User: Which surface does this 80-residue minibinder cover? Its target is a jacalin-type lectin domain-containing protein from Tachysurus, possibly just one domain of it.

Target: MTSIREVGGTGGKPFNFNGIETGTLLKRIQVWEGDSQIKAVMVWLTDDRSEQFGVMAGSQREFTFEKDEIFTSLSLWPDEDGTHLGAIKFTTNVGNQFYASMKSGTLQAEVKVDVATGKCIGIQGRSGAAINSFGFIMVKMLSA

Starting binder: QKLDEEADAAEFKALLKEYFAADEKGKEKVRKKFKKFGKKLLKKLKASGLPKDSAEYRQYSTSALIGATGNPKLLEHFKQ

In silico complex, binder last:
């Protein structure tokens, strides 16, 4: 089935963008670092559909998964008051890593997320003028 | 009406084992079983009383949609 851990607050409007109908995975992510929270994310799936959430402002960070590249670790942080996403960090099975963080203030406690199979089929969260909450939709299997 | 994630995950895993062991005609039959399973999960979720904006509701609805869609390319991502 799936595993999702949303991090942040409860404001904004819900979003879900996924590759379920097409059998596709997360291909590329761009993250926009604001002063006190993550302002936007843009994602592409392996069928080349894309969606943007939030407002593209601040510094941009980007990561593109190679074929068969999967998550090996994932952490998400709430921003200082817990109303928005503050930071994203992940590593992959080929030794790559990605880190995007708000520019100032103090992040709340790190949320270490179980990546399950490491295969991501989409994203889910809440957004408005920024990213209020965020999580990756991970493919999950029970172990034998 | 309570959701039992462990039992539902076990049923999903059993359907996956049947799917990957089957020939092409058998896979079509198992995809129909996946669709029934997904619809059952959606009914259980609807009866659960969970808030629609809750993380638990949103996670369970995503899992139910995977079953209900039954896309072969999607199912291949669950192959061990």
């Amino acid at each position: 089935m799936t595993s999702i851990r949303e991090v942040g607050g409860t404001g904004g409007k819900p979003f879900n963008f996924n590759g379920i109908e097409t059998g596709t995975l997360l291909k590329r992510i761009q993250v926009w670092e604001g002063d006190s929270q993550i302002k936007a994310v843009m994602v592409w799936l392996t069928d080349d559909r894309s969606e943007q959430f939030g407002v593209m402002a601040g510094s941009q960070r980007e990561f593109t998964f190679e074929k068969d590249e999967i998550f090996t670790s994932l952490s998400l942080w709430p921003d200082e008051d817990g109303t928005h996403l503050g930071a994203i960090k992940f590593t992959t099975n080929v030794g790559n890593q990605f880190y995007a963080s708000m520019k100032s203030g103090t992040l709340q406690a790190e949320v270490k997320v179980d990546v399950a199979t490491g295969k991501c089929i989409g994203i889910q969260g809440r957004s408005g003028a920024a990213i209020n909450s965020f999580g990756f939709i991970m493919v999950k299997m029970l172990s034998a | 009406q309570k959701l039992d994630e462990e039992a539902d995950a076990a049923e999903f895993k059993a359907l996956l084992k049947e799917y990957f062991a089957a020939d092409e005609k058998g896979k079509e039959k198992v995809r129909k079983k996946f669709k029934k399973f997904g619809k059952k999960l959606l009914k259980k979720l609807k009866a659960s009383g969970l808030p629609k904006d809750s993380a638990e509701y949103r996670q369970y609805s995503t899992s139910a949609l995977i079953g209900a869609t039954g896309n072969p390319k999607l199912l291949e991502h669950f192959k061990q």

Advisor: It covers the target's N-terminal strand, a hydrophobic patch around Ile20, the strand carrying Gln124 and the C-terminal tail. The binder's third and fourth helices make most of the contacts, while its first helix reaches the tail. All structures here are computed, as is every verdict on whether a change strengthens, weakens or maintains binding; nothing is measured. Each round's replacements are made in the binder and compared with the incumbent, the best design so far.

User: What do Gln59Asn and Ile66His do together in helix 3?

Advisor: They are predicted to impair binding. Asn59 gives up glutamine's hydrogen bond to the target's Thr2 backbone and bonds to Ile4 and Gln124 instead. His66 keeps contact with Ile20 but leaves Ile121, reaching Met1 and Thr2. A polar ring may suit this hydrophobic patch less than isoleucine, though either replacement could be responsible.

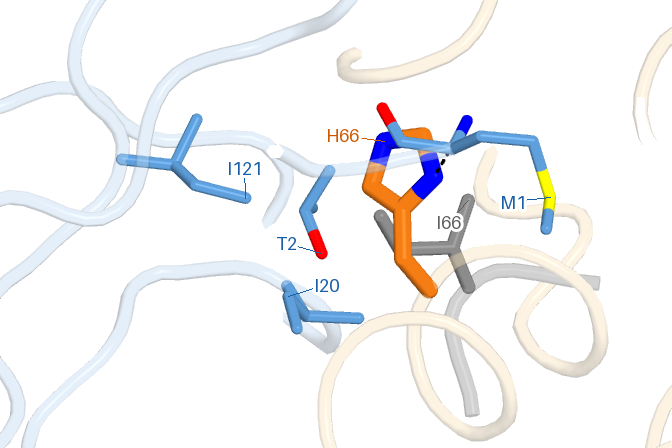
Ile66His near the target's Met1, Thr2, Ile20 and Ile121, with the old side chain gray, the new one orange and target residues blue. Dashes in these pictures mark polar contacts in a single prediction; only those that persist from model to model count as bonds in the text.

User: What about Arg58Leu in helix 3 with Leu74Val in helix 4?

Advisor: The pair underperforms badly in silico, and no reliable binding arrangement emerges. In the incumbent, Arg58 forms a salt bridge with the target's Glu6 and hydrogen bonds to the Phe15 and Gly125 backbones, while Leu74 rests against Ile20. Leucine cannot make those polar links, and valine may fall short of Ile20, but their effects cannot be separated.

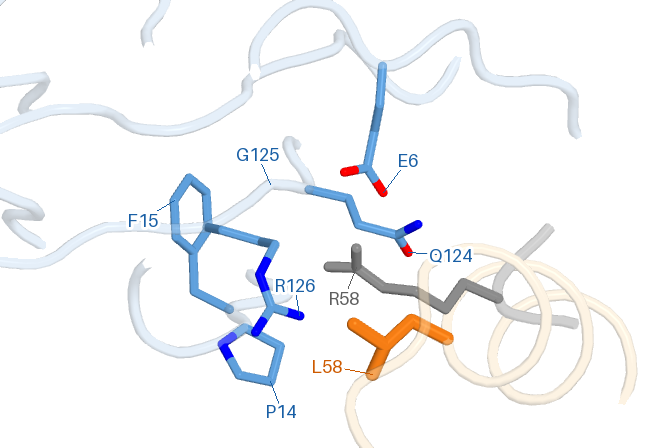
Arg58Leu beside the target's Glu6, Phe15, Gln124 and Gly125.

User: And Arg58Asn alone?

Advisor: Predicted affinity falls, again without a trustworthy placement of the binder. Asparagine is polar but much shorter than arginine, so it plausibly cannot span the gap to the target's Gln124 and its neighbors.

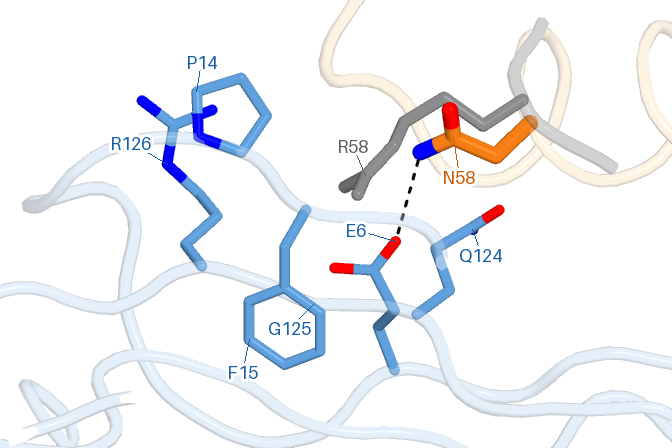
Arg58Asn with the target's Glu6, Pro14, Gln124 and Arg126.

User: How does Leu74Asp fare in helix 4?

Advisor: The modelled interface deteriorates. Aspartate still touches the target's Ile20 and adds hydrogen bonds to the Glu21 and Gly23 backbones, but the binder's His77 loses its own bond to Gly23. Burying a charge against Ile20 probably costs more than the new bonds repay.

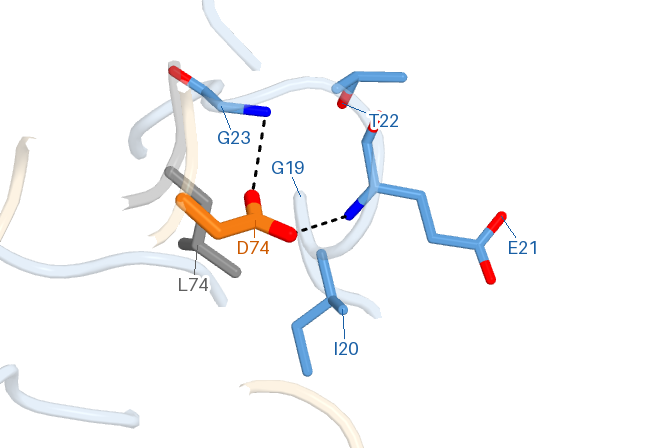
Leu74Asp alongside the target's Ile20, Glu21 and Gly23.

User: Suppose helix 3 takes both Arg58Phe and Ser63Val.

Advisor: Predicted affinity falls sharply, and the binder has no dependable position on the target. Valine lacks the hydroxyl that lets Ser63 hydrogen bond with the target's Thr2, and a rigid ring replaces arginine's flexible reach toward Glu6. Either loss could account for the result.

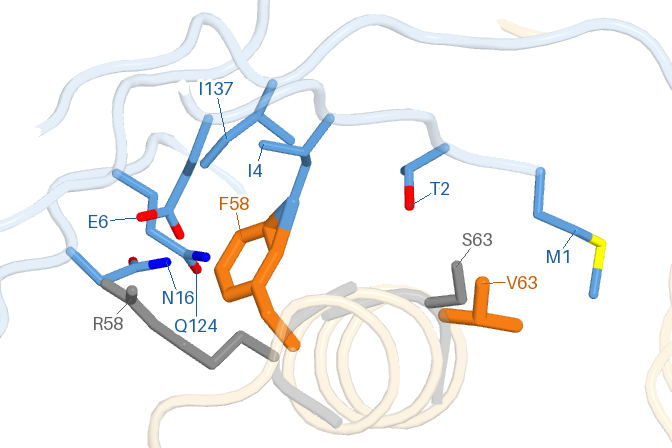
Arg58Phe and Ser63Val, with target residues including Met1, Thr2, Glu6 and Gln124.

User: What happens with Asp8Glu in helix 1?

Advisor: Predicted binding is essentially unchanged, and the starting design remains the incumbent. Neither acid makes lasting contact with the target, and the charge is conserved. The binder's Arg58 loses its bond to the target's Phe15 backbone, at no evident cost.

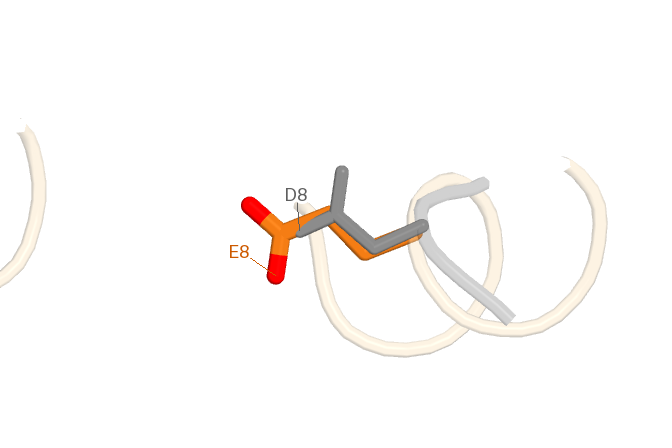
Asp8Glu, with no target residue near enough to draw.

User: And Arg58Met with Thr69Val, both in helix 3?

Advisor: This design outperforms the incumbent in silico and takes its place. Met58 gives up the salt bridge and backbone bonds but lies against the target's Pro14 and Gln124, with no positive charge next to Arg126. Val69 keeps threonine's contact with Ile20 and adds Glu21. Relief from repulsion and a more hydrophobic surface beside Ile20 could each help, so the credit belongs to the pair.

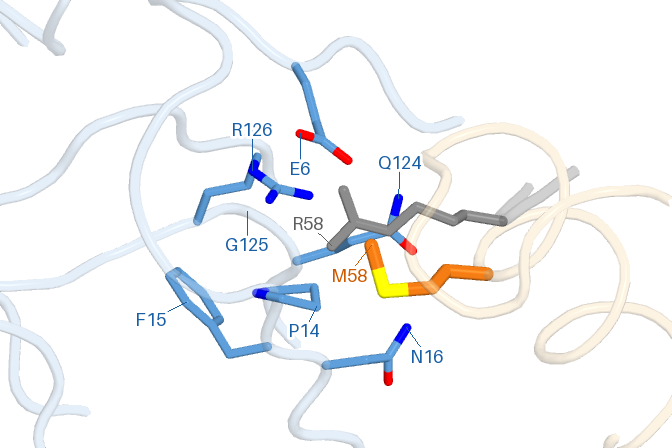
Arg58Met among the target's Glu6, Pro14, Gln124 and Arg126.

User: From that design, what does Met58Lys do?

Advisor: Predicted affinity holds about level, so methionine stays. Lysine restores the salt bridge to the target's Glu6 and still touches Gln124, but leaves Pro14, and the binder's Thr62 loses its bond to Asn16. Methionine and lysine are both long, unbranched and flexible, which suggests that shape matters more here than charge.

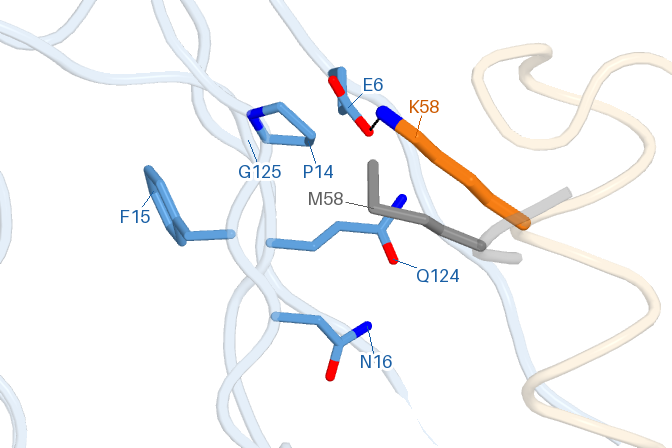
Met58Lys near the target's Glu6, Pro14 and Gln124.

User: What about Ala55Phe, early in helix 3?

Advisor: It underperforms in silico. Alanine only grazes the target's Glu6 and Gln124, whereas phenylalanine presses against Ile4 and Glu6. The ring adds contact, but probably crowds a polar spot and shields Glu6 from water without offering it a hydrogen bond.

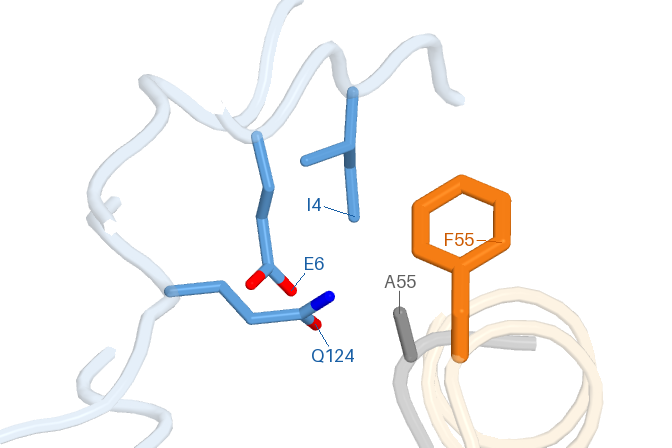
Ala55Phe facing the target's Ile4, Glu6 and Gln124.

User: And Ala55Ser at the same position?

Advisor: The modelled interface improves, and Ser55 joins the incumbent. Serine hydrogen bonds to the target's Glu6, and its backbone bonds to Gln124. A small hydroxyl seems to give the carboxylate a partner while taking little more room than alanine.

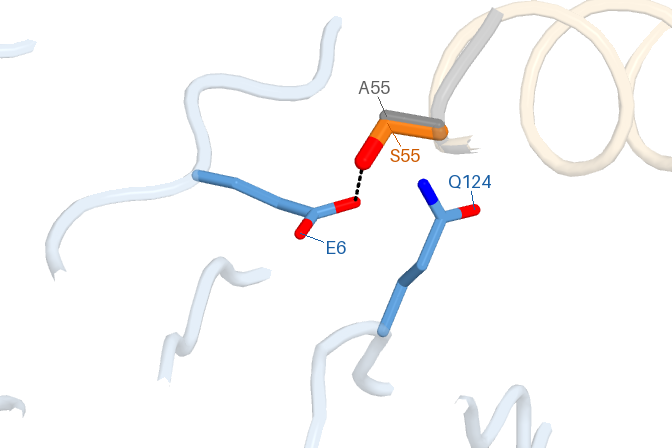
Ala55Ser with the target's Glu6 and Gln124.

User: How does Thr62Leu do in the middle of helix 3?

Advisor: It is predicted to impair binding severely, leaving no credible model of the complex. Thr62 hydrogen bonds to the target's Asn16 while nestling against Ile20 and Ile137. Leucine cannot make that bond and is probably too large for the space.

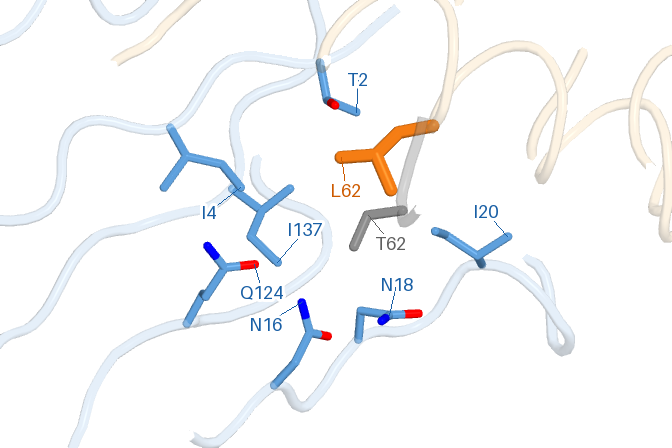
Thr62Leu amid the target's Asn16, Ile20 and Ile137.

User: What if Ser55Lys and Ile66Phe go into helix 3 together?

Advisor: The modelled interface deteriorates greatly. Lys55 touches the target's Glu6 without forming a salt bridge, and serine's hydrogen bonds disappear. Phe66 spreads beyond Ile20 to Met1, Thr2, Ile121 and Val139, while the binder's Phe78 loses Met1. Lost bonds or crowding may outweigh the wider contact, but neither replacement is isolated.

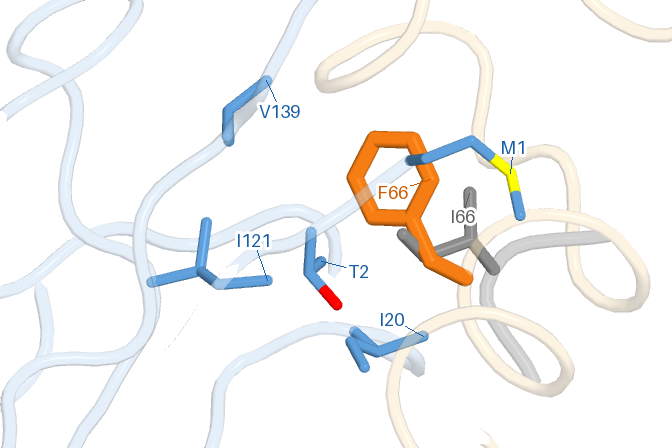
Ile66Phe surrounded by the target's Met1, Thr2, Ile20, Ile121 and Val139.

User: And Val69Pro, toward the end of helix 3?

Advisor: Predicted affinity falls steeply. Valine covers the target's Ile20 and Glu21, whereas proline keeps no stable contact. Proline also lacks the backbone amide hydrogen that a helix uses, so it may distort this turn.

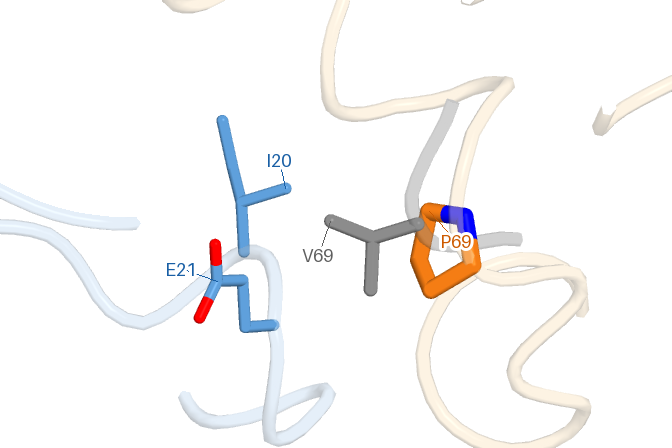
Val69Pro next to the target's Ile20 and Glu21.

User: What comes of Lys2Glu, at the binder's N-terminus, with Met58Arg in helix 3?

Advisor: They underperform by a wide margin in silico. The binder's position 2 has no persistent target contact either way. Arg58 regains its links to the target's Glu6, Phe15 and Gly125, but again sits near the like-charged Arg126. The binder's Asp53 and Ser55 lose their backbone bonds to Arg126 and Gln124, respectively. Arginine may unsettle that stretch, although an effect of Lys2Glu cannot be excluded.

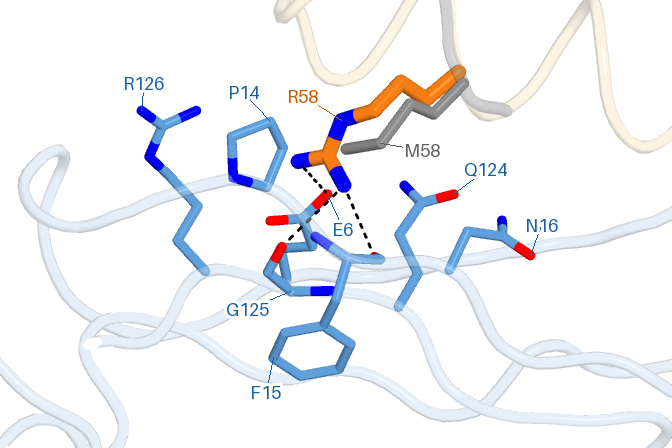
Met58Arg with the target's Glu6, Phe15, Gln124, Gly125 and Arg126.

User: How about Phe37Ile in helix 2 with Asn71Ser in the loop after helix 3?

Advisor: Together they are predicted to impair binding. Phe37 brushes the target's Met1 and Asn71 hydrogen bonds to the Glu21 backbone, but neither new residue holds a contact. Both may simply be too short, and their shares of the loss are unknown.

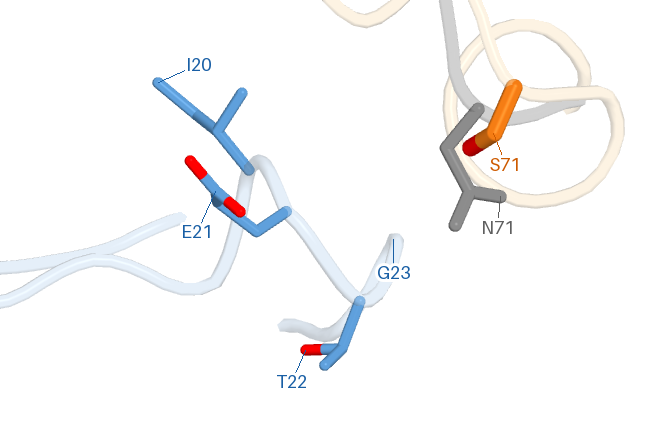
Asn71Ser near the target's Ile20, Glu21, Thr22 and Gly23.

User: What does Thr62Ile do in helix 3?

Advisor: Predicted affinity falls a long way, and no convincing bound structure results. Isoleucine branches like threonine, but is larger and has no hydroxyl for the target's Asn16. Taken with leucine, this suggests a tight, partly polar site.

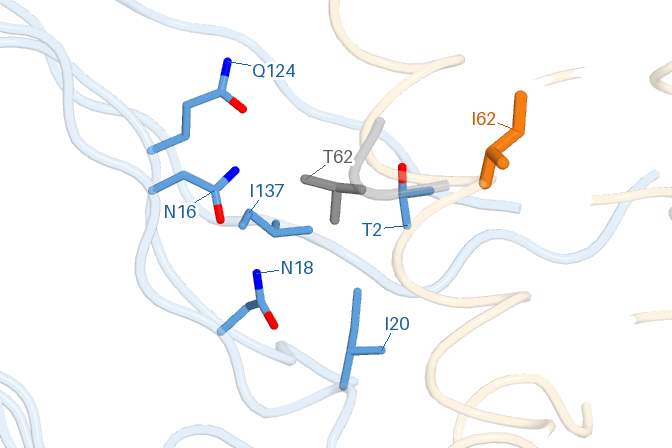
Thr62Ile, laid onto the incumbent's pose, with the target's Asn16, Ile20 and Ile137.

User: And Ser63Asn, one residue along?

Advisor: It is predicted to improve binding and becomes the incumbent. Like serine, asparagine touches the target's Met1 and hydrogen bonds to the backbone and side chain of Thr2, while the binder's Thr62 loses contact with Ile137. The amide might offer better bonding geometry, but the contacts themselves do not explain the gain.

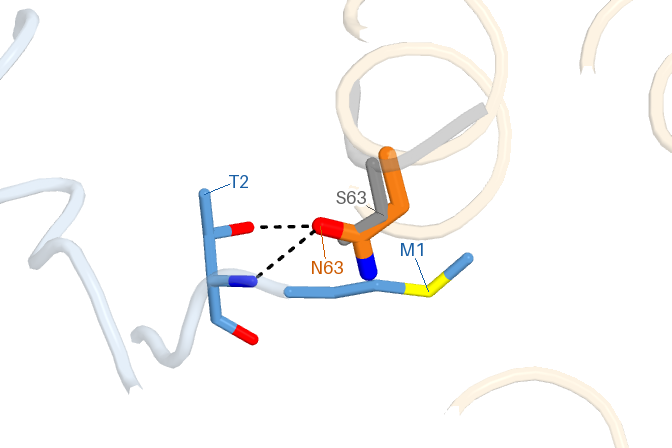
Ser63Asn beside the target's Met1 and Thr2.

User: Which design comes out best overall?

Advisor: The one carrying Ala55Ser, Arg58Met, Ser63Asn and Thr69Val, all in helix 3. It far outperforms the starting design in silico, and its interface is predicted with confidence, though real binding remains unknown.

Final binder: QKLDEEADAAEFKALLKEYFAADEKGKEKVRKKFKKFGKKLLKKLKASGLPKDSSEYMQYSTNALIGAVGNPKLLEHFKQ

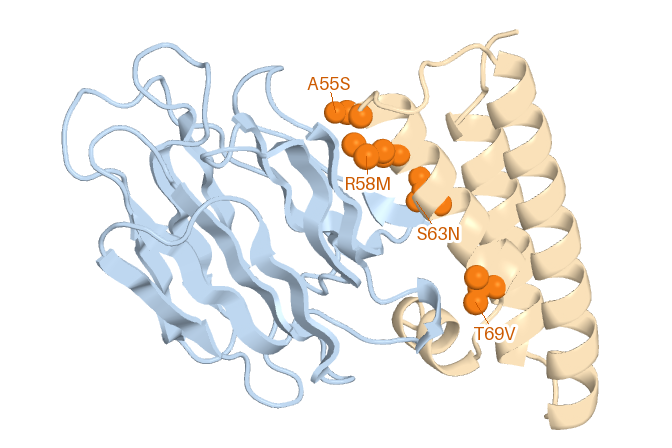
The whole final complex, with the target pale blue, the binder pale orange and side chains that differ from the start as orange spheres.

User: So what does this target want from a binder?

Advisor: The predictions favor a hydrophobic cover for the target's Ile20, supplied by the binder's Leu65, Ile66, Val69 and Leu74. The binder's Phe12, Phe37 and Phe78 also gather around the target's Met1, and His77 bonds to the Gly23 backbone, though none of these is varied alone.

Around that cover, they favor compact polar side chains: serine at binder position 55 for the target's Glu6, threonine at 62 for Asn16 and asparagine at 63 for Thr2. Position 58 appears to suit a long, flexible side chain against the target's Gln124, with methionine and lysine about equal.

They argue against bulk at 55 or 62, proline at 69, aspartate at 74 and asparagine at 58. Arginine at 58, larger rings at 66 and shorter residues at 37 and 71 also look unfavorable, but that evidence comes only from paired replacements. Extra contacts alone do not ensure a better prediction; the side chain's size and polarity seem to need to match its spot on the target.